Side-chain swaps in a minibinder against a sponge CARD domain

The target was a CARD domain-containing protein from the sponge Amphimedon queenslandica, possibly just one domain of it.

Target sequence: MTECTGMIKERLDLNTLVDKLLEKRMINEREKTKVLDERCGLTANQRMDELLSLVKASIREDGEDFGLFLEIIKQENTRRADRLAQTLLDNYKRLL

Starting binder, 82 residues: PSERERMEAILRKARRLKRIGRREVAMLRREGIVSEGMAYFLKSLVDLFADLAETTDSLRDLEIYASTLEMLVKVLEEWRAQ

Predicted starting complex, target first:
Amino acid sequence: MTECTGMIKERLDLNTLVDKLLEKRMINEREKTKVLDERCGLTANQRMDELLSLVKASIREDGEDFGLFLEIIKQENTRRADRLAQTLLDNYKRLL
Amino acid sequence: PSERERMEAILRKARRLKRIGRREVAMLRREGIVSEGMAYFLKSLVDLFADLAETTDSLRDLEIYASTLEMLVKVLEEWRAQ
């Protein structure tokens, strides 16, 4: 039986992640526009790299943004990704 | 041990966890357990947490980042073992 089994099928939606980071003010509108600008010819992976570089900078400026980031990735609509993010968040909260 | 010595020990562990985490993500991808997009994201999380550990001057933050990385690696290993 070769039908789809065992594969985690979710993809992280870059637009959703960007919007949630903007909502929490970890990035600003200019940064959102730059990450999503189709004219730059960036691949999805390169856009993710750019976005996570901004997340890193935000966390380095304010360490509490680490917990906000974990909350943001928890809100993805996949069962295994939700469990992963919740596990990381629970661990973070135990360390506070 | 001094705070500097404790931080260096934690950082060595974080570097090892980074190598393990990247390997585990690659295996999850090759075995078809995660999609290409998810594999890239997971590898990026491993790199992010390791880089935060490399660049902080705070023992408390280093402990948090290294512990988070360790938990991520543990979850990836569990996913592979199913």

The site was a mostly helical face of the target, with hydrophobic residues such as I59, F66, F69, L84 and L88, polar ones such as D49, K56, R60 and N91, and a loop spanning E10 to L12. The binder met it mainly through helices 2 and 3. All structures and outcomes were computed rather than measured, so every statement about binding is a prediction. Each variant was compared with the parent sequence, meaning the best design up to that point.

Variant 1. Together, D51->T, L52->F, S67->Y and V75->M greatly weakened predicted binding. Binder position 51 gave up its salt bridge to target K56, and position 52 traded target F66 for K56. Y67 rested against target N91 without serine's hydrogen bond, while M75 kept target L84 but lost T87. The damage could not be assigned to one swap.

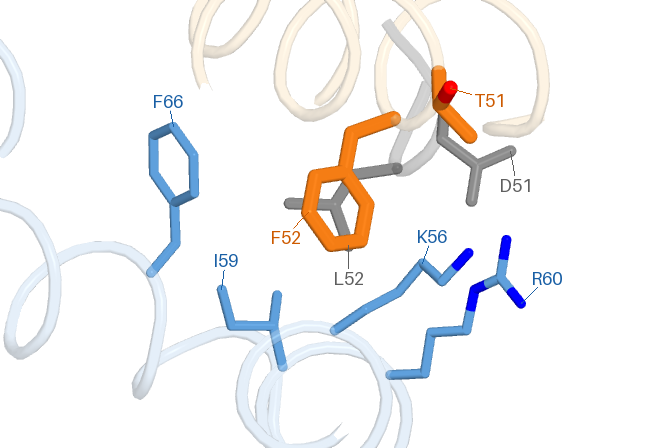
L52->F and D51->T near target K56, I59, R60 and F66, with old side chains gray, new ones orange and target residues blue. The close-ups each come from a single predicted structure, whose polar contacts are dashed; the text goes by what most predictions agree on, which may be fewer bonds.

Variant 2. With F49->Y, modelled binding got worse. Both rings, on helix 2, lay against target F66 and L88, so the contacts did not explain the drop. Burying a hydroxyl among hydrophobic side chains probably carried a cost.

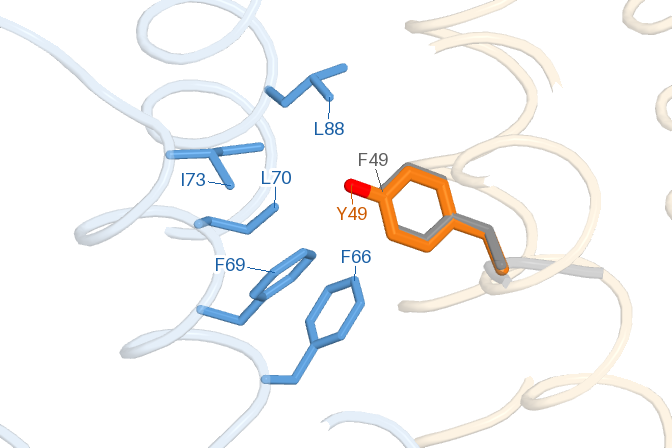
F49->Y among target F66, F69, L70, I73 and L88.

Variant 3. The Y40->H variant was predicted to perform on par with the parent sequence. Histidine lost tyrosine's contact with target M48 but preserved the hydrogen bond to target D49 and added one to the N45 backbone. Either polar ring seemed to suit this spot on helix 2. Y40 was retained.

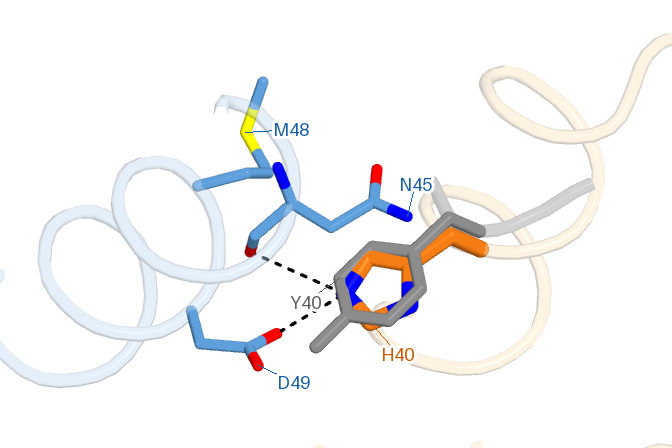
Y40->H beside target N45, M48 and D49.

Variant 4. F41->V left a weaker binder in the model. The phenylalanine had reached from helix 2 to target L12 and M48, whereas valine only grazed M48. It was probably too short to fill this hydrophobic space.

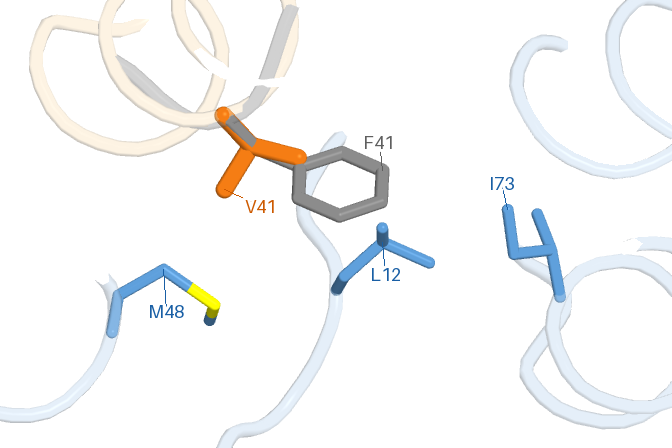
F41->V with target L12, M48 and I73.

Variant 5. Versus the parent sequence, the T68->S variant was predicted to be the stronger binder. Removing a methyl group on helix 3 cost the contact with target L88 but preserved the one with F66, and binder Y65 newly reached target I59. The smaller residue may have let the helix settle more comfortably. This became the parent sequence.

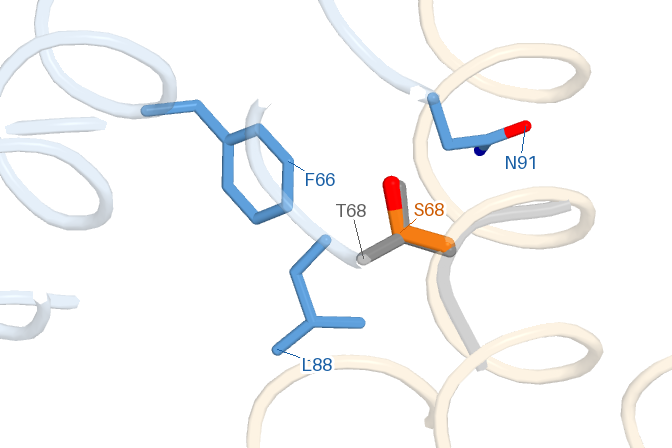
T68->S near target F66, L88 and N91.

Variant 6. The combination of S35->H, T55->G, S68->N and E78->W weakened computed binding. Binder loop position 35 lost its contact with target E10, and G55 could not replace threonine's hydrogen bond and packing with target R60. N68 still met target F66, while position 78 made no lasting contact before or after. The losses offered a plausible explanation, though none was tested alone.

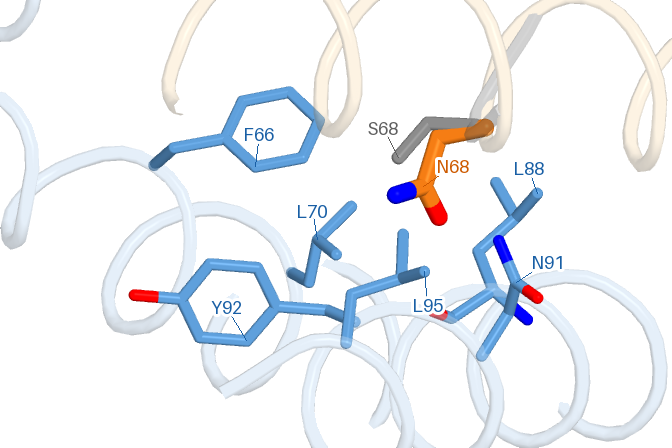
S68->N with target F66, L70, L88, N91, Y92 and L95.

Variant 7. For E63->R, predicted binding declined. Either side chain on helix 3 merely brushed target L95, so the charge reversal had no clear local explanation. Elsewhere, binder M38 lost target E10 and binder Y65 lost target I59.

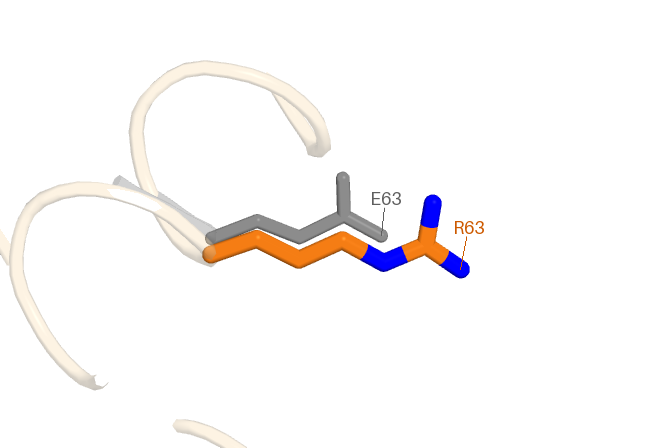
E63->R, with no target residue close enough to draw.

Variant 8. The L72->F variant performed worse than the parent sequence in the model. Phenylalanine touched target L84 just as leucine had, but binder M38 and Y65 again lost target E10 and I59, respectively. The bulkier ring may have disturbed the seating of helix 3.

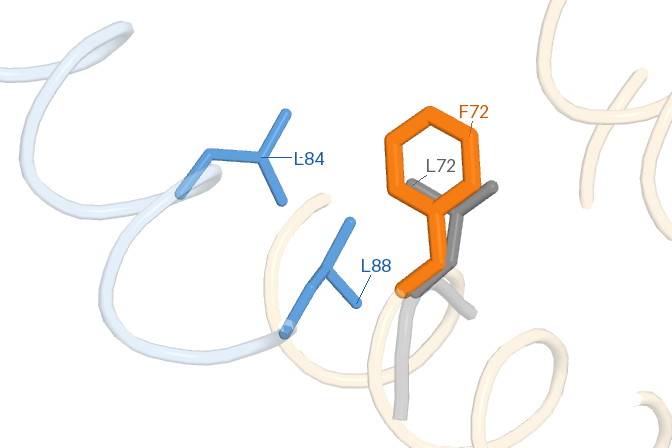
L72->F facing target L84 and L88.

Variant 9. R60->L left the binder about equally good by prediction. This helix 3 arginine had only skimmed target L95 and L96, and leucine made no persistent contact. The position appeared peripheral, and the swap was not kept.

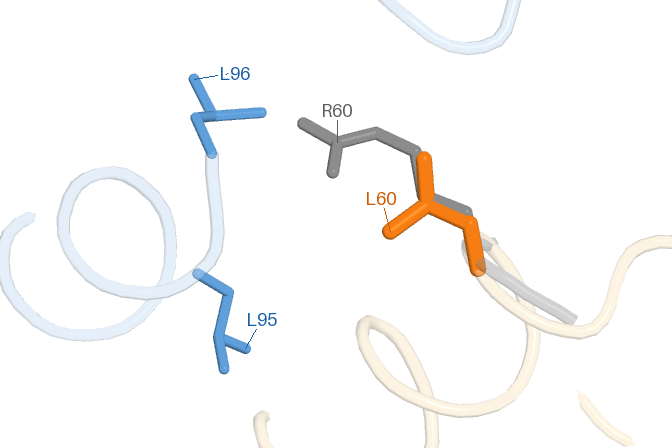
Binder R60->L near target L95 and L96.

Variant 10. The G37->E variant was expected to bind about as well as the parent sequence. Glycine on helix 2 had scarcely reached target R11, while glutamate lay against it and formed a salt bridge. Such pairs often gain little because both charges must shed water, which may have applied here. G37 stayed.

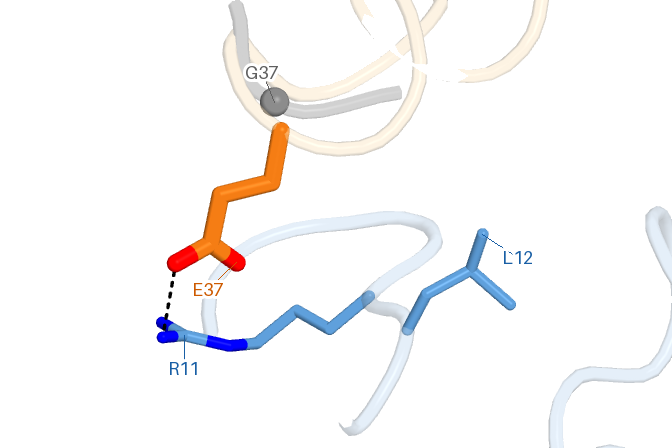
G37->E beside target R11 and L12.

Variant 11. D51->W weakened predicted binding. The aspartate on helix 2 had formed salt bridges with target K56 and R60. Tryptophan touched both but offered no negative charge, and binder T55 also lost its hydrogen bond to target R60. This basic patch apparently favored an acid over bulk.

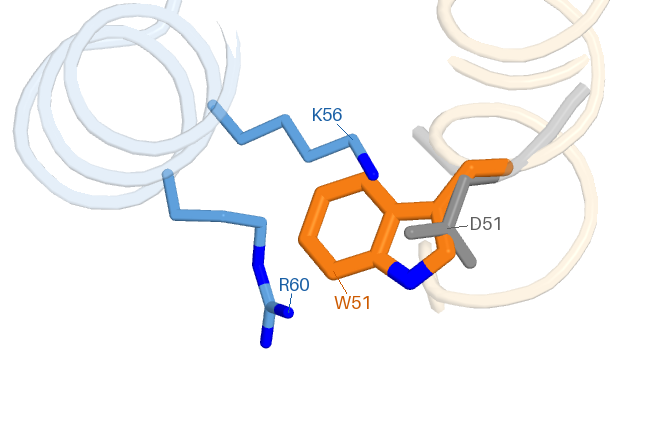
D51->W against target K56 and R60.

Variant 12. With E36->D, M38->F, S44->A and E63->R together, modelled binding got better. On helix 2, F38 kept methionine's contact with target E10 and added R11 and A81. Binder position 36 stayed clear of the target, and positions 44 and 63 remained marginal. The ring's wider reach was a plausible cause, especially as E63->R alone had been unfavorable, but it was never isolated. All four swaps entered the parent sequence.

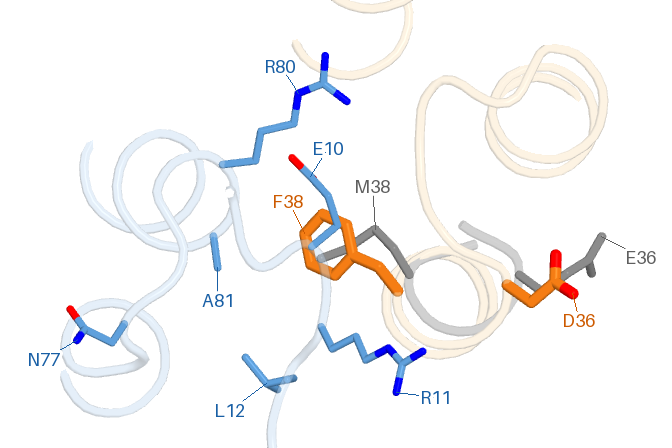
M38->F and E36->D with target E10, R11, L12, N77, R80 and A81.

Variant 13. The variant carrying Y40->W, F41->Y, Y65->W and M71->V was predicted to perform far worse than the parent sequence. The binder sat differently on the target. W40 lacked the hydrogen bond to target D49, and Y41 left target L12, M48 and I73 for L17. W65 added target Y92, but V71 lost T87. With so much rearranged, no single swap could be blamed.

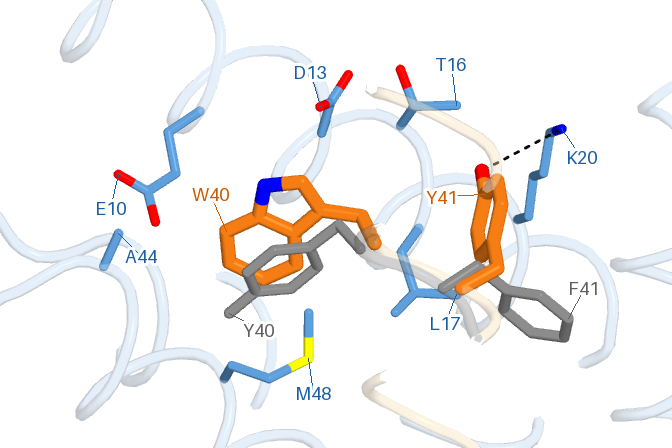
Y40->W and F41->Y, with the old binder laid onto the new pose, near target E10, D13, T16, L17, K20, A44 and M48.

Variant 14. M71->Q made for a weaker binder in the model. Methionine on helix 3 had spanned target T87, L88 and N91, while glutamine met only N91. Although similar in length, the polar amide was probably a poor partner for the leucine.

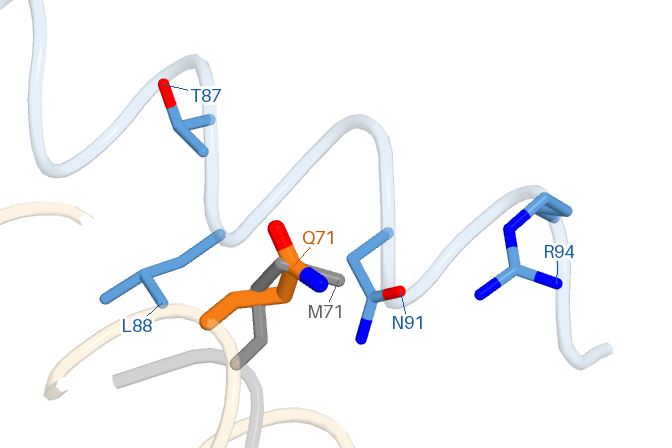
M71->Q with target T87, L88, N91 and R94.

Variant 15. The Y40->E, L45->M, L48->V and Y65->E variant was predicted to be much the weaker binder. The binder changed position, and E40 brought a negative charge close to target D49. Binder positions 45 and 48 both lost target F69, and E65 let go of target I59 and F66. Repulsion and lost hydrophobic packing could both have contributed.

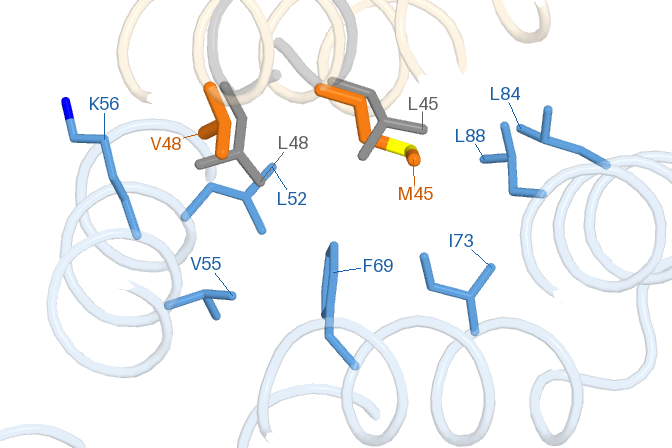
L45->M and L48->V with target L52, V55, K56, F69, I73, L84 and L88.

Variant 16. A44->S had no appreciable effect on computed binding. Alanine had lightly touched target L52, and the restored serine brushed both L52 and D49. This suggested that alanine had contributed little to the gain in variant 12, though it stayed in the parent sequence.

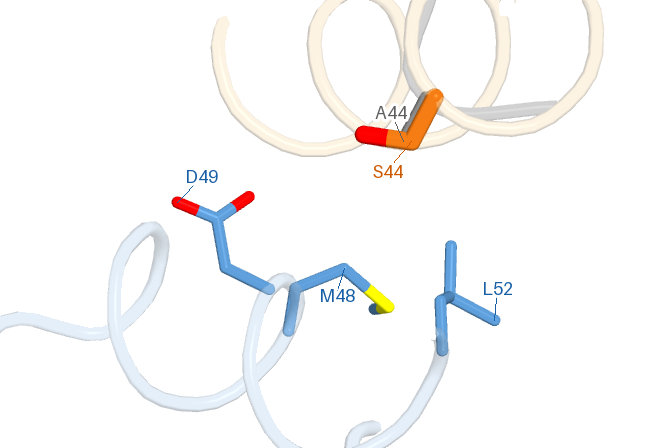
A44->S near target M48, D49 and L52.

Variant 17. With Y65->E alone, predicted binding got far worse. The tyrosine on helix 3 had covered target I59 and F66, and glutamate held neither. Putting a charge in place of an aromatic ring probably left this hydrophobic patch unsatisfied. The swap could by itself have accounted for much of the drop in variant 15.

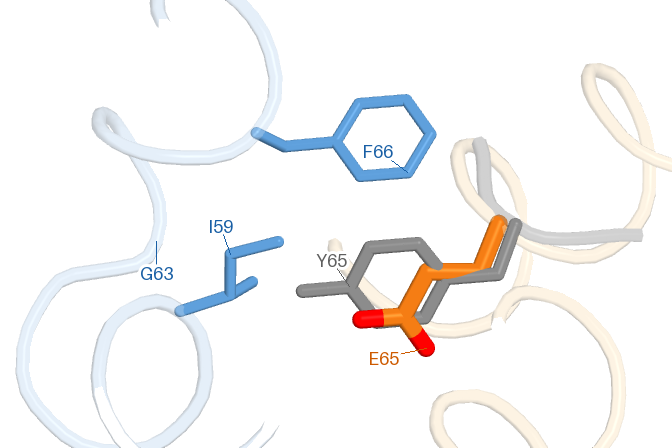
Y65->E with target I59, G63 and F66.

Variant 18. The L76->A variant performed on par with the parent sequence in the model. Neither residue on helix 3 engaged the target consistently, which fit the indifference to size, although binder I33 lost a backbone hydrogen bond to target R80. L76 was retained.

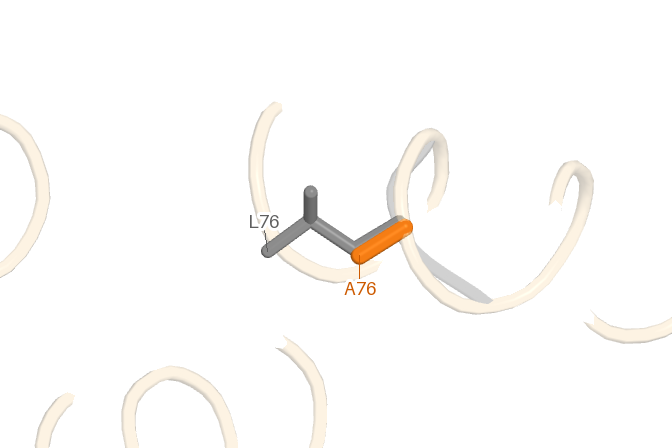
L76->A, with no target residue near enough to show.

The best design was variant 12, carrying E36->D, M38->F, S44->A, E63->R and T68->S. It was predicted to bind far better than the starting binder, with a confidently modelled interface.

Final sequence: PSERERMEAILRKARRLKRIGRREVAMLRREGIVSDGFAYFLKALVDLFADLAETTDSLRDLRIYASSLEMLVKVLEEWRAQ

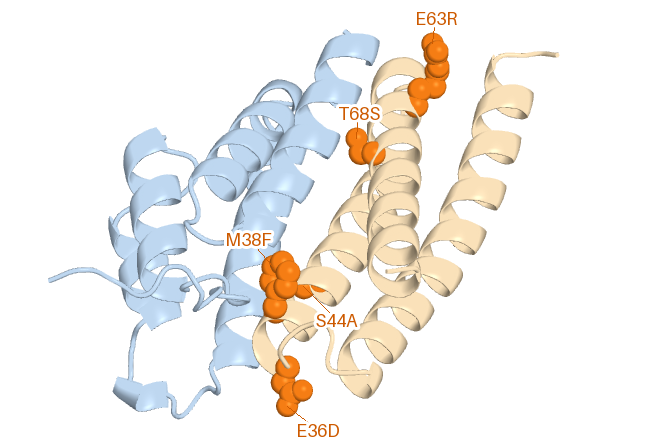
The final complex, with the target pale blue, the binder pale orange and side chains that differ from the start as orange spheres.

The predictions favored hydrophobic coverage of the target's helical face. Single swaps supported binder F41 against target L12, M48 and I73, F49 against F66 and L88, Y65 against I59 and F66, and M71 against T87, L88 and N91. Binder L45, L48, L52, I64, V75 and W79 completed that surface, though none was tested alone. Modest size suited helix 3 at position 68, where serine beat threonine, and at 72, where leucine beat phenylalanine.

Around this core, the predictions favored an acid at binder position 51 facing target K56, a hydrogen-bonding ring at 40 for target D49 and, less certainly, phenylalanine at 38 by the target's E10 loop. Binder positions 37, 44, 60 and 76 tolerated the swaps tried. The changes to avoid were shrinking binder F41, adding a hydroxyl at 49, replacing D51 with a bulky neutral ring, making 71 polar and, above all among single swaps, putting an acid in place of Y65.